The site on this target, a DUF952 domain-containing protein from Actinomycetota, poses a mixed chemical problem. Aromatic side chains lie close to acidic and hydroxyl-bearing ones, so a binder has to cover oily surface without leaving polar groups stranded. Here, variants of a 63-residue, two-helix minibinder are ranked against that site. Every structure and binding outcome below is computed, and none comes from an experiment.

Target sequence: MNAADDQPLFHAAMPDDWATAFETGEYTMSTRGQTLAEVGFIHLSTREQVEGTANRFYADVDQLVLLTIDPLKVPSEIKWEAPAPGVDTLFPHIYGPLPISAVITTNYWLRSIDADGAGWRLDDLA

Starting binder: MLDLEGLTREELLRVFAAFEEVAHALFHGDGPPTPEQRRLLAEMSRQLMRAFAEEAERARAAQ

A model of the two together, with the target as the first chain:
Amino acid sequence: MNAADDQPLFHAAMPDDWATAFETGEYTMSTRGQTLAEVGFIHLSTREQVEGTANRFYADVDQLVLLTIDPLKVPSEIKWEAPAPGVDTLFPHIYGPLPISAVITTNYWLRSIDADGAGWRLDDLA
Amino acid sequence: MLDLEGLTREELLRVFAAFEEVAHALFHGDGPPTPEQRRLLAEMSRQLMRAFAEEAERARAAQ
């Protein structure tokens, strides 16, 4: 295992989906509106990827909860996969539910009104 | 239960941080939270997120 394998991973959660995870003890949503059951995995991002993901898929959402995840605490397999054929960039996918106990930090994340089309910025985390 | 009406963003962030710390501790404690504790945590999380959304609306309206 190299140092990259233990780096934190990130997930932009819709607030109601994160709240619902408290009821079951595990988070089971993938990208916005898609469940683990529907797509087979929970889509995660590296720190360098999470702004792009948020701006691509949540541009019209006003608030998110940013989950910081310890990959060593995730019991299901994490596979690094391309989002589409021919794309060189790999994204981490959890092939199973995300237990709350694997989430080490949560942050309220508000989209910036300074809208050059990239309103989700980690510098705006409170 | 939580009286979050009218709190500033700074105050809401402090409540959010405290809430998430307690929730995290319950999930890492000597046994899983009870179903009633889990329902309470979910409701508190929703109330906090609603309060943040209401604060954002007040800030926007004030401009």
């Amino acid at each position: 295992m190299n140092a990259a394998d233990d780096q934190p991973l990130f997930h932009a959660a819709m607030p109601d989906d994160w709240a619902t995870a408290f009821e079951t003890g595990e988070y089971t949503m993938s990208t916005r509106g898609q469940t683990l059951a529907e797509v087979g995995f929970i889509h995660l991002s590296t720190r360098e990827q999470v702004e792009g993901t948020a701006n691509r898929f949540y541009a019209d959402v006003d608030q998110l909860v940013l989950l910081t995840i310890d990959p060593l605490k995730v019991p299901s397999e994490i596979k690094w996969e391309a989002p589409a054929p021919g794309v060189d960039t790999l994204f981490p996918h959890i092939y199973g539910p995300l237990p709350i106990s694997a989430v080490i930090t949560t942050n309220y994340w508000l989209r910036s009104i300074d809208a050059d089309g990239a309103g989700w910025r980690l510098d705006d985390l409170a | 239960m939580l009286d979050l009406e009218g709190l500033t963003r700074e105050e809401l962030l402090r409540v959010f941080a405290a809430f998430e710390e307690v929730a995290h501790a319950l999930f890492h404690g000597d046994g899983p939270p009870t179903p009633e504790q889990r329902r309470l945590l979910a409701e508190m999380s929703r109330q906090l997120m609603r309060a943040f959304a209401e604060e954002a609306e007040r800030a926007r309206a004030a401009q």

Each candidate is made from the best design so far, called the parent, and compared with it. Edits always refer to the binder.

## Candidate 1

Would R38N+A53P be expected to bind better or worse than the parent? Far worse, with no reliable binding pose. In the parent, binder R38 rests against target F22 and E23, while A53 only grazes target Q63. Losing the arginine could matter, as could a proline disrupting helix 2, but the two effects cannot be separated.

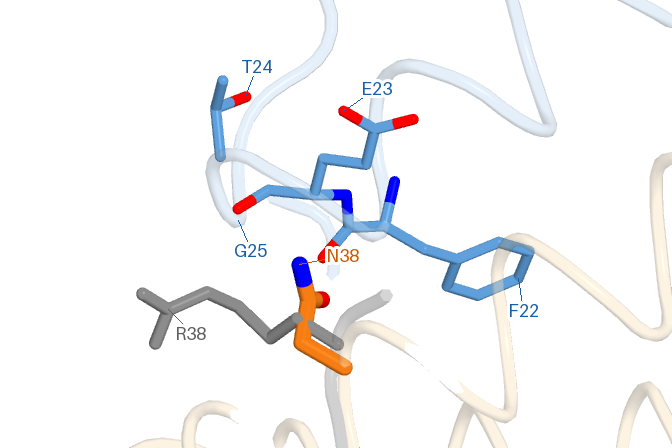
R38N, overlaid on the parent's pose, near target F22 and E23, with the old side chain gray, the new one orange and target residues blue. Only one of the repeated predictions is pictured each time, with dashes for its possible hydrogen bonds; only those that persist from model to model count as bonds in the text.

## Candidate 2

Is predicted binding gained or reduced with H28N? Gained, and this becomes the parent. The asparagine in helix 1 still touches target S101 but lacks the histidine's hydrogen bond to its backbone. These contacts do not explain the improvement.

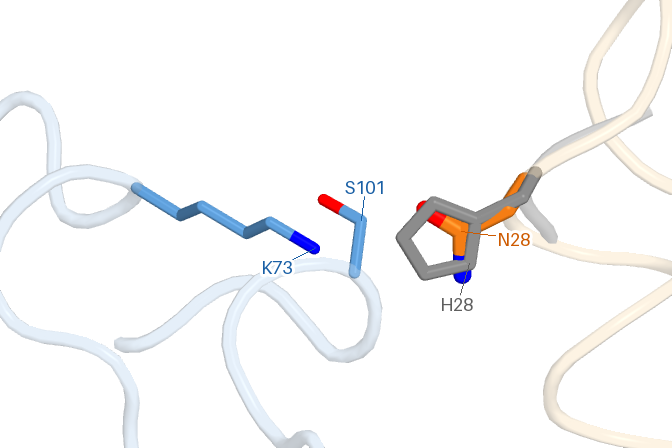
H28N beside target K73 and S101.

## Candidate 3

Is N28T+L41Y+M49W+F52L modelled as a poorer binder? Yes. Binder positions 28, 41 and 52 keep their partners, target S101, F22 and Y108 respectively. The tryptophan at 49 retains target P15 but loses Y108 and the backbone hydrogen bond to target Q63. It may fit awkwardly, though any of the four edits could contribute.

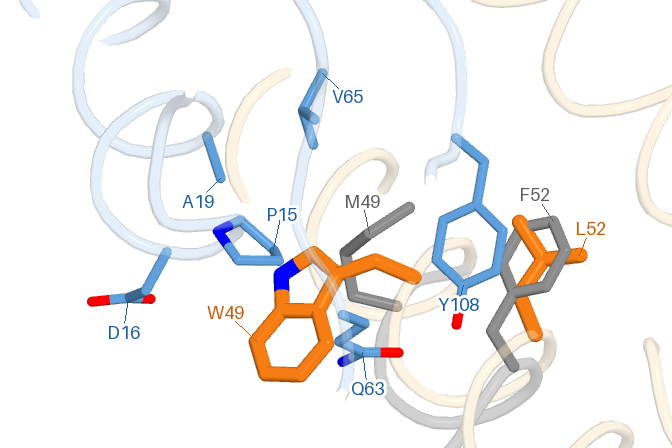
M49W+F52L near target P15, Q63 and Y108.

## Candidate 4

Does E20L+F27M+R38H+R46N reduce predicted affinity? Yes, sharply, and no dependable pose emerges. In the parent, binder E20 hydrogen-bonds to target W18 and T106, binder F27 and R38 lie against target F22, and binder R46 forms salt bridges with target D16 and E23. Replacing them together probably removes too much complementary chemistry.

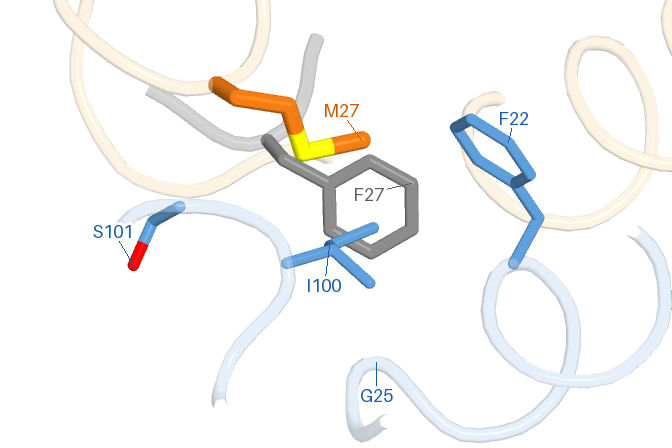
F27M near target F22, G25 and I100.

## Candidate 5

Does F19L+R38L+S45L+A53M hurt or help modelled binding? It hurts badly, leaving the binder's placement uncertain. Binder F19, R38 and S45 all meet target F22 in the parent. Leucine cannot reproduce the arginine's hydrogen bond to the backbone of target E23, and it may crowd the space the serine fills.

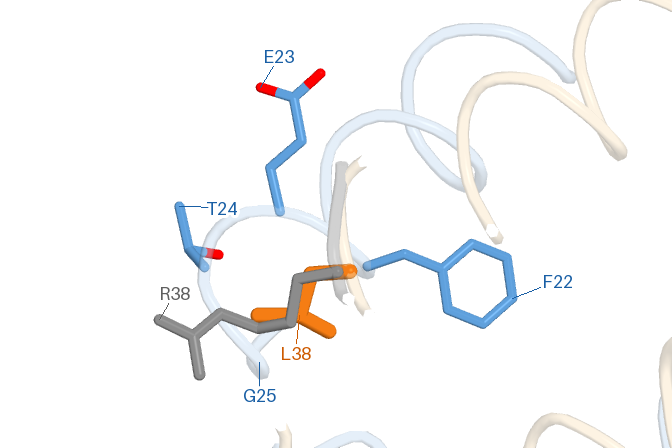
R38L, overlaid on the parent's pose, near target F22 and E23.

## Candidate 6

Would N28H+M49S be predicted to bind better or worse? Worse. The first edit undoes the favorable change in candidate 2. The serine, in helix 2, keeps the backbone hydrogen bond to target Q63 but gives up methionine's packing against target P15 and Y108. Binder L13 also leaves target Y108. The serine's own share of the decline is unclear.

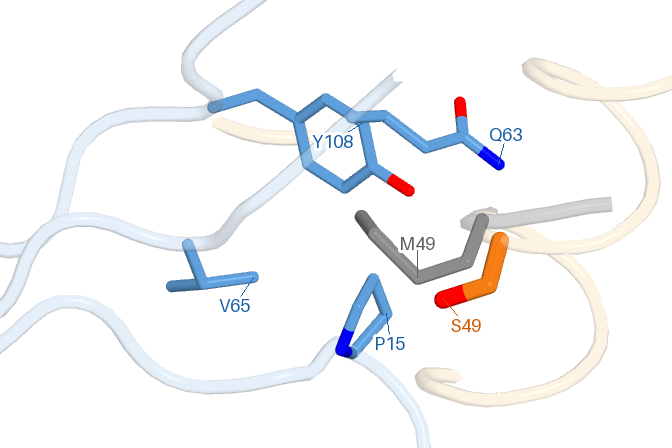
M49S near target P15, Q63 and Y108.

## Candidate 7

Is computed binding gained or reduced with R9N+R46F? Greatly reduced, and the pose shifts. The new asparagine settles against target L110. The phenylalanine touches target D16 and A19, but arginine's salt bridges to target D16 and E23 and its hydrogen bond to T20 are gone. An uncharged ring facing this acidic patch is the likelier cause.

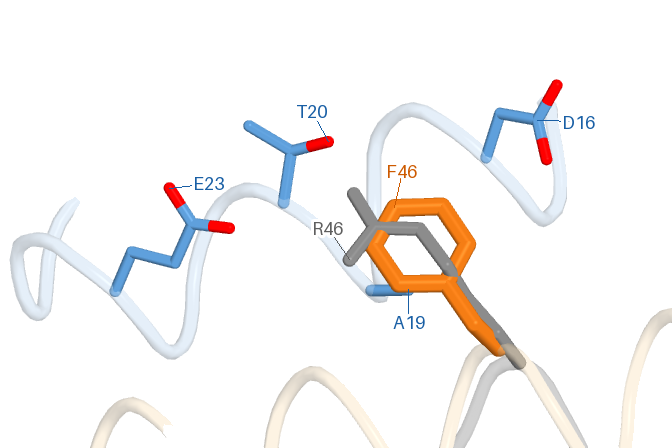
R46F among target D16, A19, T20 and E23.

## Candidate 8

Is A23V+F52W expected to be a poorer binder than the parent? Yes. Valine keeps alanine's contact with target F22, and tryptophan reaches beyond target Y108 to L110 and A126. Despite added packing elsewhere, binder L13 loses target Y108, and binder E20 loses its hydrogen bond to target W18. The extra bulk may disturb how helix 1 sits.

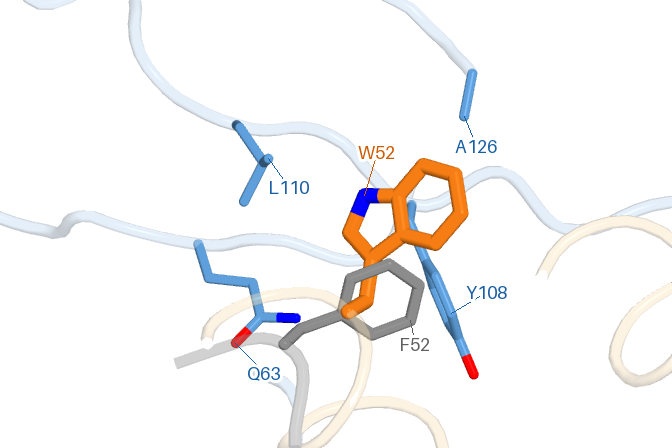
F52W near target Y108, L110 and A126.

## Candidate 9

Does N28H+G31E+M49S+A56I reduce predicted affinity? No, it raises it, and all four edits pass into the new parent. Candidate 6 carries N28H+M49S without the others, so the difference lies with G31E+A56I. Binder position 31, in the loop, makes no lasting target contact before or after. Isoleucine at 56 reaches target D62 and Q63, which alanine does not, so a longer contact surface along helix 2 is a plausible explanation.

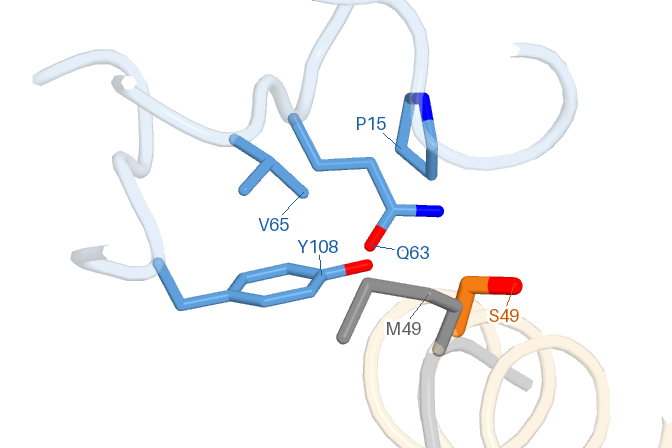
M49S with target P15, Q63, V65 and Y108.

## Candidate 10

Does S49M hurt or help predicted binding? Neither, so the parent keeps serine. Methionine regains target Y108, while binder F52 loses target L110 and binder I56 trades target D62 for L110. These changes may offset one another. Both residues at 49 make the backbone hydrogen bond to target Q63.

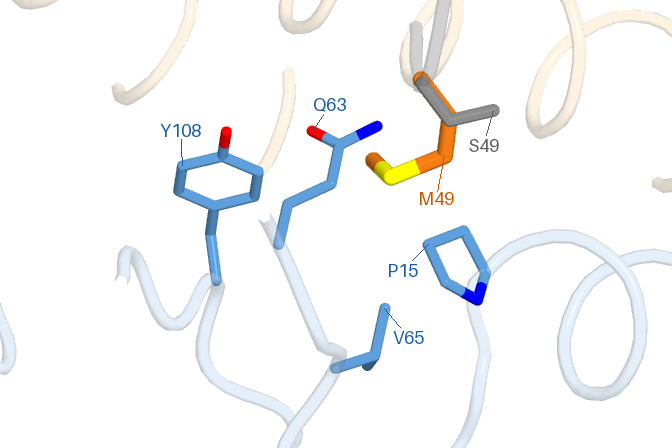
S49M near target P15, Q63 and Y108.

## Candidate 11

Would R38Y be expected to bind better or worse? Far worse. Tyrosine still touches target F22 and adds T24 and G25, but it loses both the packing and the backbone hydrogen bond at target E23. Binder A42 loses that partner too. This single edit suggests that a flexible, positive side chain suits the spot much better than a ring does.

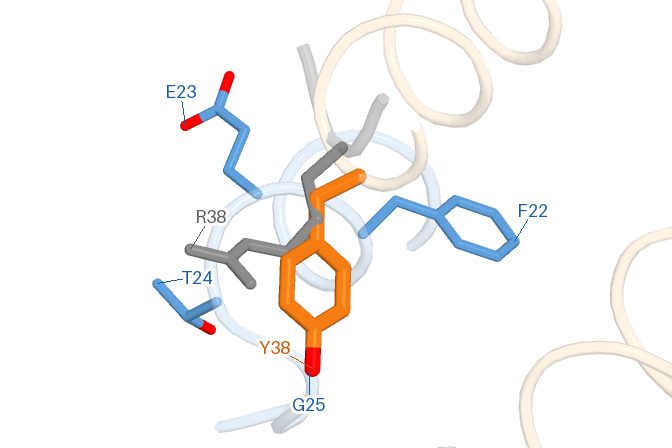
R38Y beside target F22, E23, T24 and G25.

## Candidate 12

Is modelled binding gained or reduced with T8S? Neither; it is about the same, and the parent stands. Binder position 8 lies in a loop where neither side chain holds a target contact, so removing a methyl group presumably matters little.

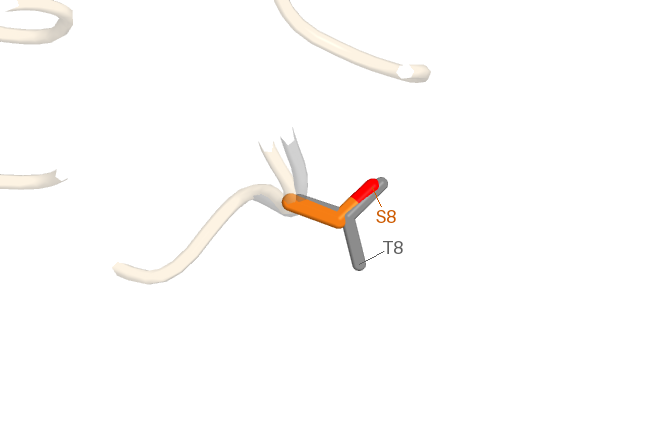
T8S, with no target residue near enough to draw.

## Candidate 13

Is F16Q predicted to make a poorer binder? Yes. The phenylalanine in helix 1 lies across target strand residues T106, N107 and Y108, whereas glutamine keeps only Y108. Binder E20 also loses its hydrogen bond to target W18. A broad, flat ring seems to cover this strand better than a flexible amide.

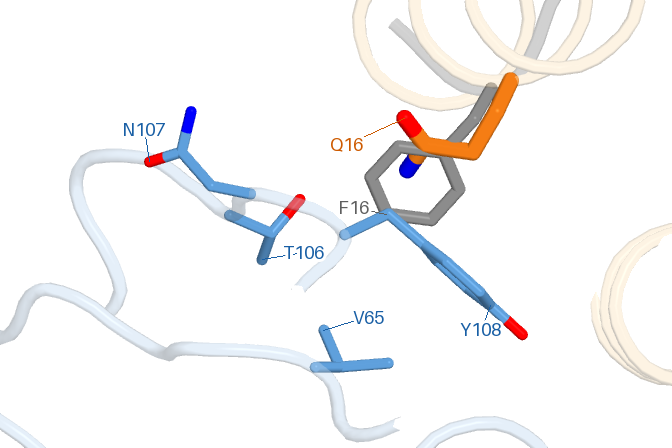
F16Q against target T106, N107 and Y108.

## Candidate 14

Does A23L+R46N reduce computed affinity? Yes, greatly, and the binder adopts a different pose. Its position 23 moves from target F22 to target Q63 and Y108. Position 46 exchanges its salt bridges for a hydrogen bond to target N107, and binder F27 leaves target F22 and G25. Crowding at 23, lost charge at 46 or both could drive the move.

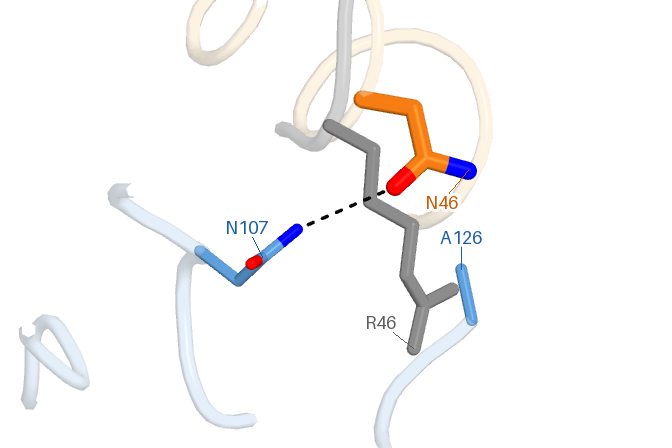
R46N near target N107 and A126, with the parent overlaid on the new pose.

## Candidate 15

Does E20M+F52L+I56M+R60K hurt or help predicted binding? It hurts. Methionine at 20 touches target W18, F22 and T106 but lacks glutamate's hydrogen bonds. Leucine at 52 loses target L110, which position 56 picks up in place of target Q63. Lysine preserves the salt bridge to target D62. The missing hydrogen bonds are a reasonable suspect, though their effect is not isolated.

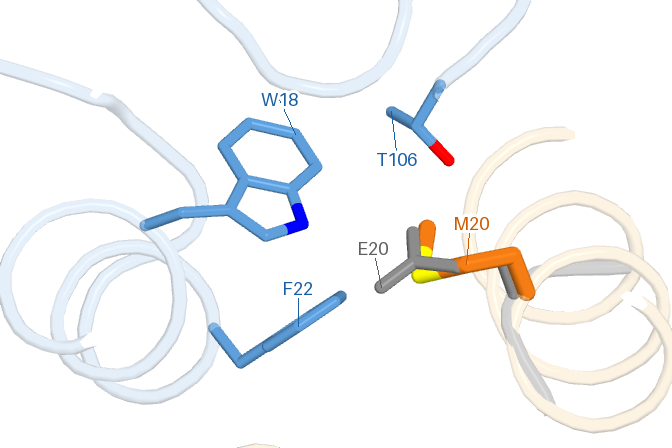
E20M near target W18, F22 and T106.

## Candidate 16

Would F19H+M44Q be predicted to bind better or worse? Better, and both edits are kept. Histidine rests against target F22 as phenylalanine does, and binder position 44 has no persistent target contact in either form. Both edits add polarity, but the contacts do not account for the gain.

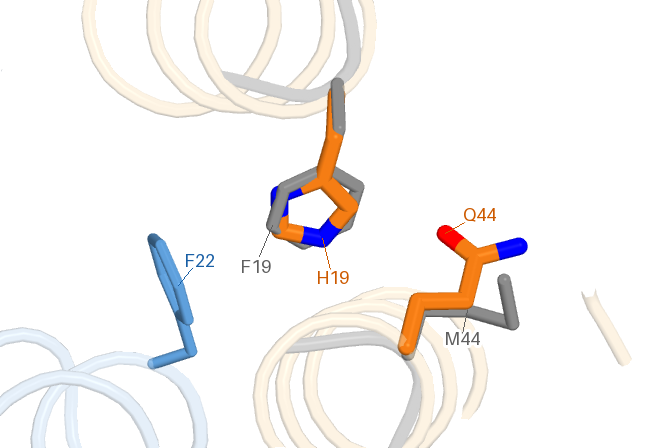
F19H+M44Q with target F22.

## What the predictions favor

Candidate 16 is the best overall. It differs from the start by F19H+G31E+M44Q+M49S+A56I and is predicted to bind far better, with a confidently modelled interface.

Final binder: MLDLEGLTREELLRVFAAHEEVAHALFHGDEPPTPEQRRLLAEQSRQLSRAFAEEIERARAAQ

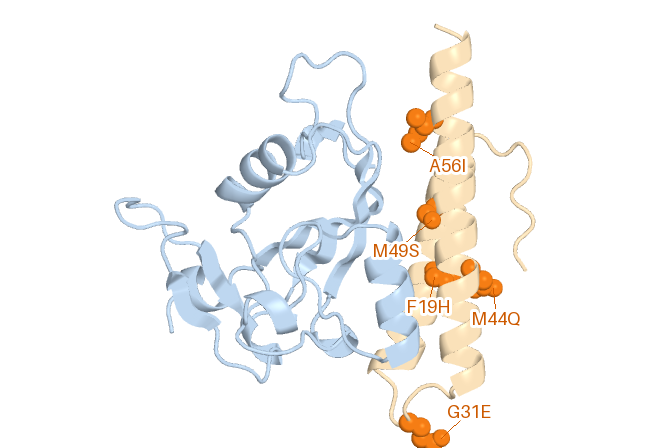
The final complex, with the target pale blue, the binder pale orange and side chains that differ from the start as orange spheres.

The predictions favor arginine at binder positions 38 and 46, facing the target helix that carries D16 and E23. Every candidate that replaces either fares far worse, although only position 38 is tested alone. On the target strand, they favor phenylalanine at binder 16 and, less certainly, a hydrogen-bonding glutamate at 20.

Around target F22, the favored binder places rings at 19 and 27, leucine at 41 and small residues at 23 and 45. Farther along helix 2, it packs through F52 and I56, while position 49 accepts serine or methionine. The pairs G31E+A56I and F19H+M44Q each improve predicted binding, with the credit within each pair unresolved.

The changes to avoid are replacing either arginine or the ring at 16. Combined edits also argue, more tentatively, against proline within helix 2, larger residues at 23 or 45, and tryptophan at 49 or 52. Extra packing does not appear to make up for lost salt bridges at this site.